# Fitting a nanobody to a HEPN domain

How can a binder cover hydrophobic side chains while also satisfying the charges around them? This site on the SAV-6107-like HEPN domain-containing protein from Corynebacterium poses that problem, with phenylalanines, arginines and glutamates sharing a largely helical surface. All structures and outcomes here are computed predictions, untested by experiment.

Target sequence: MGDVISATTRFERVGGKRAQFFSKAHILLEQAHTYRGEGDLLLALEMSYQSALRTAGAVVAGSDVAARKRKPKSAWDQLQLVGDEAAEWAAELSQFSTIRSRASSGLDITLSAADLDRFMARVALFLEEAQHGFSPSVDAA

Starting nanobody: QLQLVESGGGLVQAGGSMRLSCAASRNDDIVTIGWHRQAPGKQRELVAKIFIIDPTYADSVKGRFTISRDNTKNTVYLQMNSLKVEDTAVYYCAAQLVTRRNSYWGQGTQVTVSS

This is the structural model for those sequences.
Amino acid sequence: MGDVISATTRFERVGGKRAQFFSKAHILLEQAHTYRGEGDLLLALEMSYQSALRTAGAVVAGSDVAARKRKPKSAWDQLQLVGDEAAEWAAELSQFSTIRSRASSGLDITLSAADLDRFMARVALFLEEAQHGFSPSVDAA
Amino acid sequence: QLQLVESGGGLVQAGGSMRLSCAASRNDDIVTIGWHRQAPGKQRELVAKIFIIDPTYADSVKGRFTISRDNTKNTVYLQMNSLKVEDTAVYYCAAQLVTRRNSYWGQGTQVTVSS
Repeated sequence: MGDVISATTRFERVGGKRAQFFSKAHILLEQAHTYRGEGDLLLALEMSYQSALRTAGAVVAGSDVAARKRKPKSAWDQLQLVGDEAAEWAAELSQFSTIRSRASSGLDITLSAADLDRFMARVALFLEEAQHGFSPSVDAA
Repeated sequence: QLQLVESGGGLVQAGGSMRLSCAASRNDDIVTIGWHRQAPGKQRELVAKIFIIDPTYADSVKGRFTISRDNTKNTVYLQMNSLKVEDTAVYYCAAQLVTRRNSYWGQGTQVTVSS
């Protein structure tokens, strides 16, 4: 049962930057769920945010933006350049960056467990849609 | 499905105040909820929204309008103070569920500000 080693098999072993970023995004989101279950809400928030950043990195890595000689430093600003759907996600998740920073400092925002669950669910949706190229997630009623 | 029902619109004199309400059929899986408006001959525009716990406002209403959310009643409010004739529009409640990118929309409520 020896298969001829093909270019397809070789590409799968090397992996792309896109695939590496998606793999990391999944691991980080799993870690977020673990921290959530342990009651470590700030760690769960941080891991969820890091998952979103890696997801954005994967989207950018698979796009024309990755080949640009000059691009913004911010992951959300890079994501914004990819296309209309990516820009919508970038706007939403950059707003979360503000929430995350303020919650972590303890200054003027307290996130409930329910608020964290909403964010984690949105990050999961972002990751799922990003892997499918931002096709509309339309389930027929 | 998510159902949104607006109320509280009507006629008000410039400088006056009005509160709009939007009752949602559920609340625990709404990630974003807020208000848009559409004046005659204009495109629909964002007025105010709450993303999770973070409110944001259009520049034209900052300092005059306040959005708030009462989770015990599954209701979001728009308190509109110092109303101007330019605020005349149909106001729509809009929300996103955590599971979808697209928004659900209410039927709208008319706000008319007379000089």

Numbering is sequential along each chain, without an antibody scheme. Each mutant is built on and compared with the reference, the best design so far.

## The binding loops and the helical face

Binder I52, in CDR2, rests against target F96, D115 and F119. What does I52->L do?

Result: The mutant is predicted to bind much more weakly, with no reliable placement on the target. Leucine is as large as isoleucine but branches differently, so shape probably matters here.

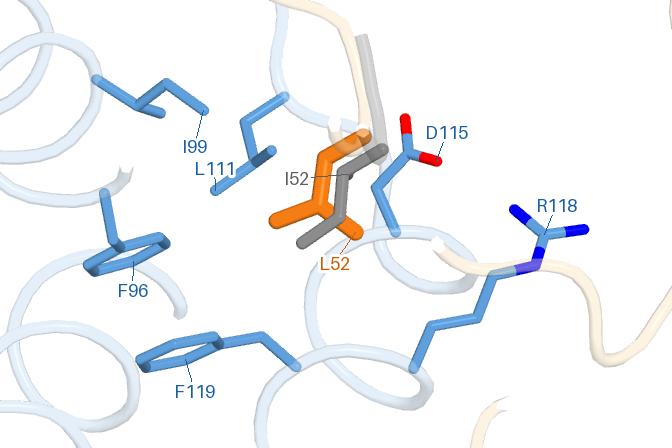
I52->L near target F96, D115 and F119, with the old side chain gray, the new one orange and target residues blue. Each close-up shows one of several predicted models, with close polar atoms joined by dashes; the text counts only contacts that most of the models share.

Binder I53 touches target I109 and L111, T99 grazes target L125, and the R100 backbone hydrogen-bonds to target R122. How does I53->V/T99->G/R100->S fare?

Result: Predicted binding is reduced, and the pose is uncertain. Glycine may loosen CDR3, but this mutant cannot separate the three effects.

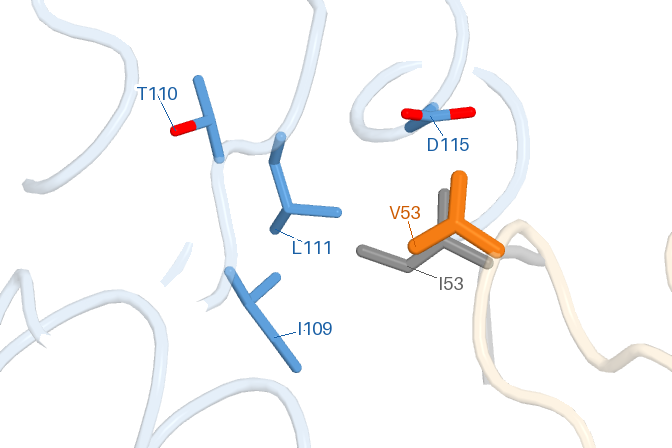
I53->V, overlaid on the reference pose, near target I109 and L111.

Binder D28, in CDR1, hydrogen-bonds through its backbone to target R118, while S103 in CDR3 has no lasting contact. What follows from D28->S/S103->Y?

Result: Predicted binding is greatly improved, and this becomes the reference. S28 keeps the backbone bond and Y103 finds no steady partner, so the contacts do not explain the gain.

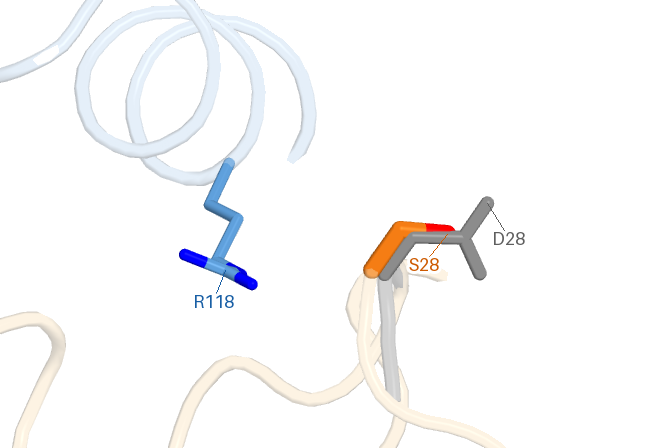
D28->S beside target R118.

Binder I53 still meets target I109 and L111, and T99 brushes target R122 and L125. What about I53->W/T99->R?

Result: The pair is expected to hurt badly, and no dependable pose emerges. Tryptophan may crowd its hydrophobic neighbours, or arginine may be repelled by target R122.

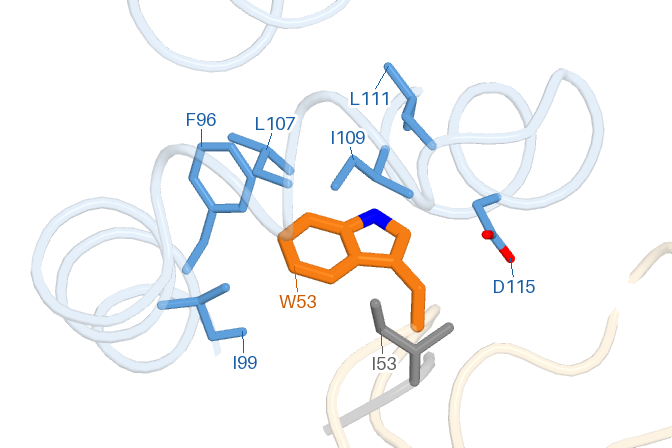
I53->W among target F96, I99, I109 and L111.

The binder's S28 backbone bonds to target R118, and I52 contacts target D115 and F119. Binder V98 lies against target R118 and A121, its backbone bonded to R122. How does S28->F/I52->V/V98->W compare?

Result: Much weaker binding is predicted, without a trustworthy pose. Valine could leave a gap, and either aromatic ring could be hard to accommodate.

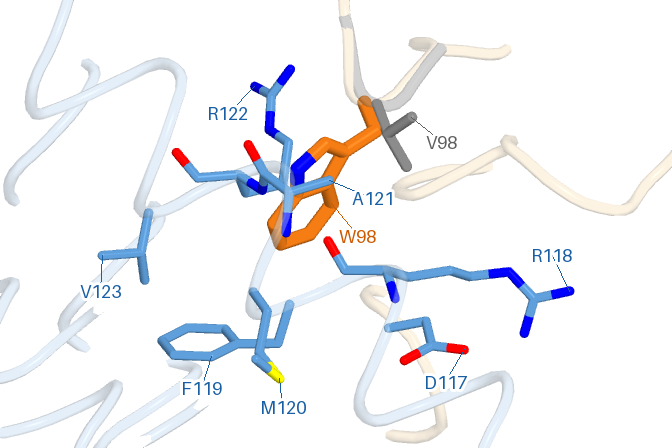
V98->W, overlaid on the reference pose, near target R118, A121 and R122.

Binder F51 lies across target E92, Q95, F96 and I99. With I53 on target I109 and L111, and the R100 backbone bonded to target R122, what does F51->N/I53->V/R100->Y do?

Result: Predicted binding is sharply reduced, and the binder's position is unresolved. Replacing a broad ring with a small polar amide plausibly costs packing, though the other mutations may contribute.

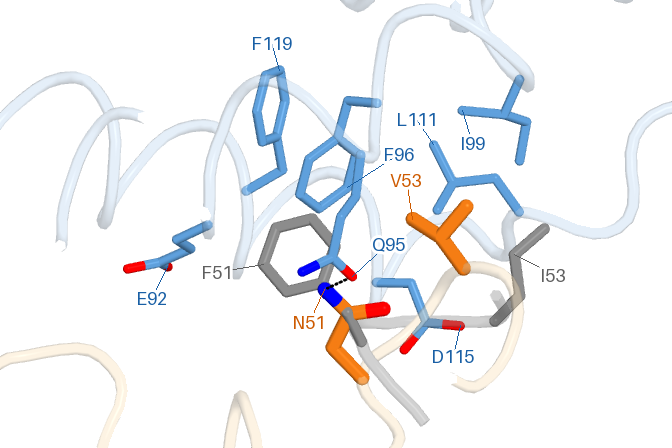
F51->N and I53->V near target E92, F96, I99 and L111.

## CDR3, CDR1 and the charged surface

Binder R101 lies along target E85 and W89 and forms salt bridges with E88 and E129. What happens with R101->P?

Result: This mutation alone is expected to hurt greatly, and it yields no reliable pose. Proline has neither arginine's reach nor its charge, and may also distort the loop.

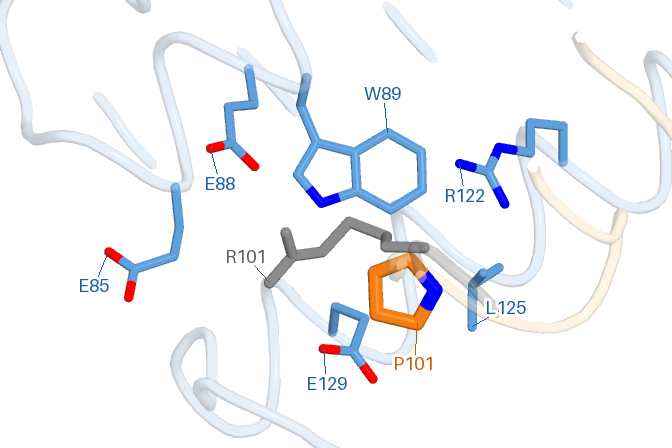
R101->P near target E85, E88, W89 and E129.

Binder T56 hydrogen-bonds to target Q95, and the L97 backbone to target R122. Where does T56->S/L97->P lead?

Result: Predicted binding is essentially unchanged, and the reference stays. S56 loses its contact, while P97 keeps the backbone bond. Binder N27 and S28 release target R118, but binder D29 gains a salt bridge to it, perhaps compensating.

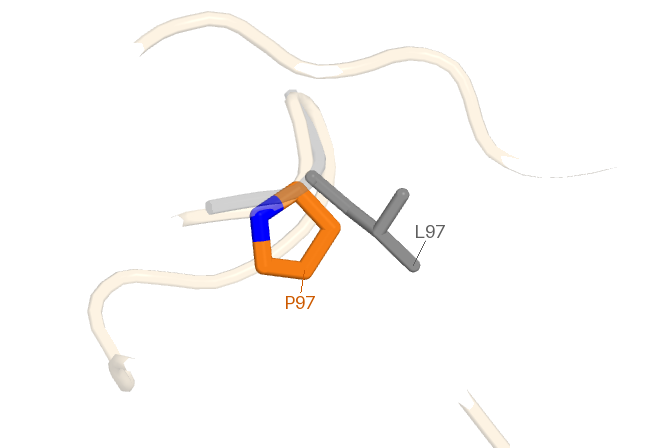
L97->P, with no target residue close enough to be drawn.

Binder V31 touches target R122, and K49 only skims target Q95. V98 meets target R118 and A121, with a backbone bond to R122. What is the effect of V31->Y/K49->T/V98->M?

Result: The mutant is predicted to bind far more weakly. Y31 adds a hydrogen bond to target E92, M98 keeps valine's contacts, and T49 has no steady partner. However, binder N27 and S28 lose their bonds to target R118, and D54 leaves target I99. The larger tyrosine may displace its surroundings.

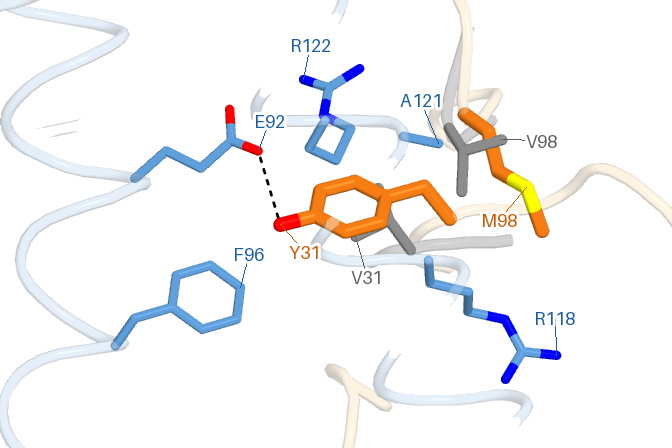
V98->M and V31->Y near target E92, R118, A121 and R122.

Binder R100 uses its backbone to hydrogen-bond to target R122. What does R100->S do alone?

Result: Predicted binding is improved, and the mutation joins the reference. The backbone bond survives, and binder I53 now also reaches target I99. Serine may relieve crowding or charge repulsion near target R122. This suggests that the earlier loss with I53->V/T99->G/R100->S arose from the accompanying mutations.

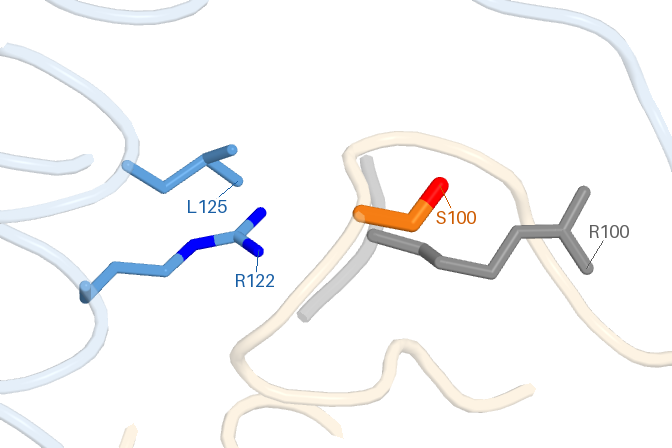
R100->S beside target R122 and L125.

The binder's I30 backbone bonds to target R118, and V31 touches target R122. Binder N102 rests on target V138 and hydrogen-bonds to its backbone. How does I30->T/V31->W/N102->G fare?

Result: Predicted binding falls steeply. T30 keeps its bond, W31 hydrogen-bonds to target E92 and spreads onto F96, R118 and F119, and binder D54 gains a salt bridge to target R102. G102, though, loses target V138. Bulk at 31 or a looser CDR3 may outweigh the added contacts.

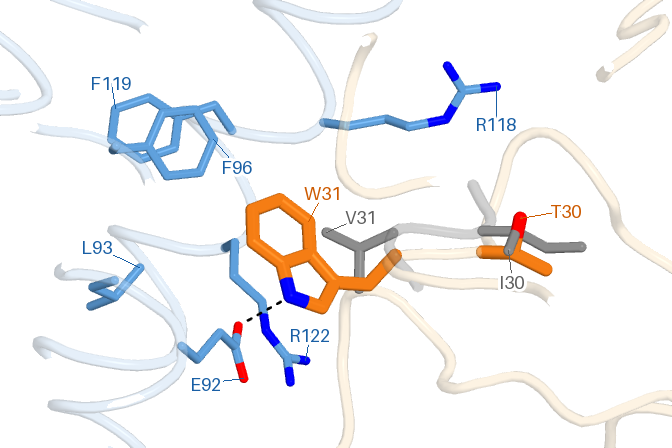
V31->W and I30->T near target E92, F96, R118 and R122.

Binder T99 lightly touches target R122 and L125, and Y104 just reaches target A140. What comes of T99->S/Y104->F?

Result: Predicted binding stays about level, so neither mutation is kept. S99 remains a glancing contact and F104 settles against target A140. The removed methyl and hydroxyl groups apparently contribute little.

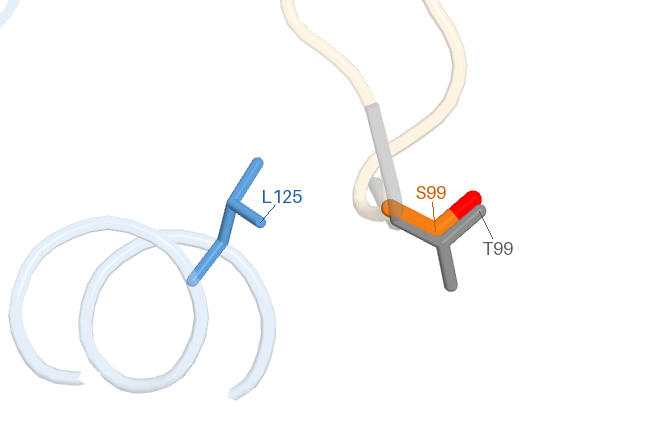
T99->S beside target L125.

Binder R101 pairs with target E88 and E129, lies along E85 and W89, and now also bonds to the backbone of target S135. How does R101->K compare?

Result: This mutant is predicted to bind more weakly. Lysine forms salt bridges with target E85 and E88 and still touches W89, but misses E129 and S135. Binder I52 shifts its contacts, and N102 loses its packing against target V138. Charge alone seems insufficient, perhaps because arginine's broad guanidinium group can link more partners.

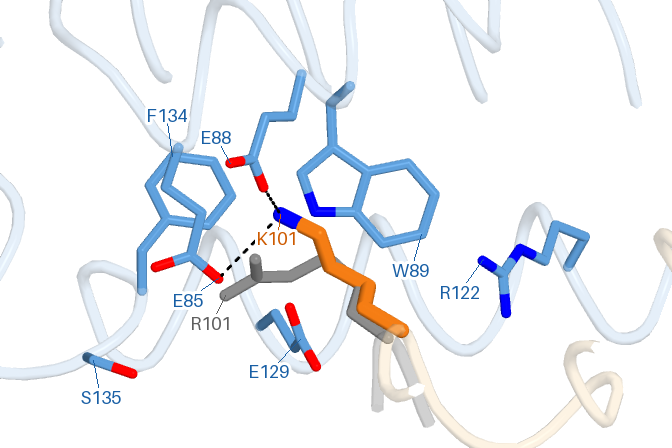
R101->K among target E85, E88, W89, E129 and S135.

Binder N102 sits against target V138 and bonds to its backbone. What does N102->S change?

Result: Little difference is predicted, and the reference keeps asparagine. Serine makes both contacts, suggesting that either small polar side chain serves.

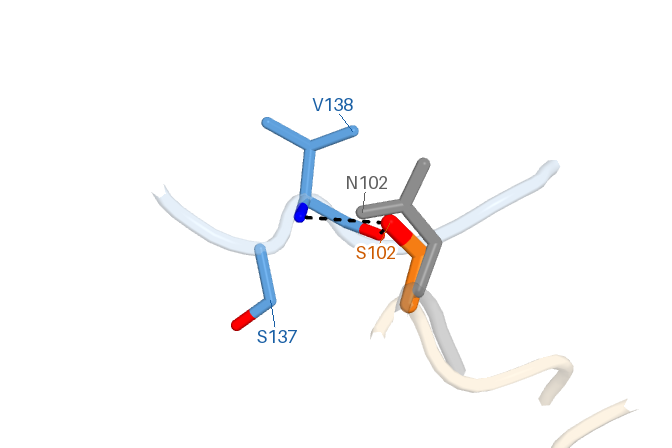
N102->S beside target S137 and V138.

## CDR2 and the hydrophobic patch

Binder V31 touches target R122, and I53 meets target I99, I109 and L111. Binder D54 hydrogen-bonds to target Q95 and lies against I99. What happens with V31->A/I53->V/D54->I?

Result: The mutant is predicted to bind more tightly and becomes the reference. A31 retains target R122, and V53 touches target L111 and D115. I54 gives up the hydrogen bond and covers target Q95, F96 and I99. Nearby, binder F51 trades target Q95 for R122, while V98 loses its backbone bond. A hydrocarbon at 54 probably suits this patch better than a carboxylate, though no mutation can be credited alone.

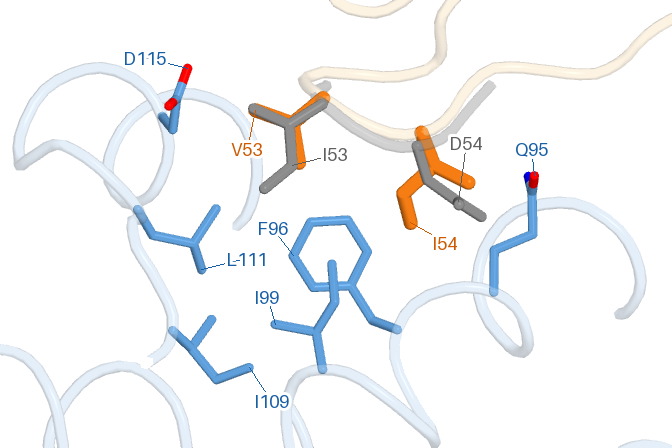
I53->V and D54->I near target Q95, F96, I99, L111 and D115.

Binder I54 covers target Q95, F96 and I99, while the S28 and S100 backbones bond to target R118 and R122, respectively. What about S28->L/I54->N/S100->P?

Result: The combination is expected to hurt severely, and its pose is uncertain. Asparagine may weaken the hydrophobic packing and proline may strain CDR3, but an effect of leucine cannot be excluded.

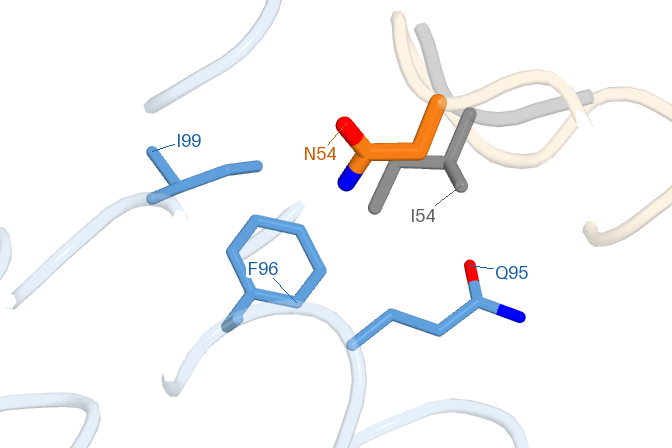
I54->N near target Q95, F96 and I99.

## The whole interface

The best design carries D28->S/V31->A/I53->V/D54->I/R100->S/S103->Y. It is predicted to bind much more tightly than the start, and its interface is modelled with confidence.

Final nanobody: QLQLVESGGGLVQAGGSMRLSCAASRNSDIATIGWHRQAPGKQRELVAKIFIVIPTYADSVKGRFTISRDNTKNTVYLQMNSLKVEDTAVYYCAAQLVTSRNYYWGQGTQVTVSS

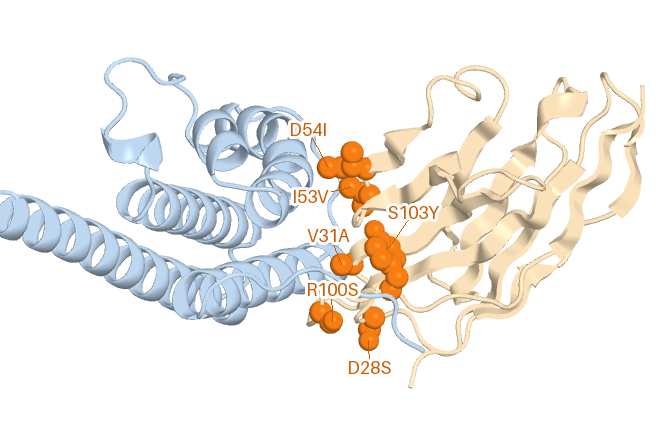
The final complex, with the target pale blue, the binder pale orange and side chains that differ from the start as orange spheres.

The predictions favor a hydrophobic run at binder positions 51 to 54 over target F96, I99, L111 and F119: phenylalanine at 51, isoleucine rather than leucine at 52, and compact aliphatic residues at 53 and 54. They also favor arginine over lysine or proline at binder 101, facing target E88 and W89.

Target R118 and R122 are held largely by the binder's backbone, at 27, 28 and 30 and at 97 and 100, respectively, and serine is preferred to arginine at 100. Binder residues 102 to 105 follow target V138 to A140, with a small polar side chain sufficient at 102.

Large aromatics at binder 28, 31, 53 or 98, and asparagine at 51 or 54, look best avoided, although each appears only alongside other mutations in designs predicted to bind more weakly.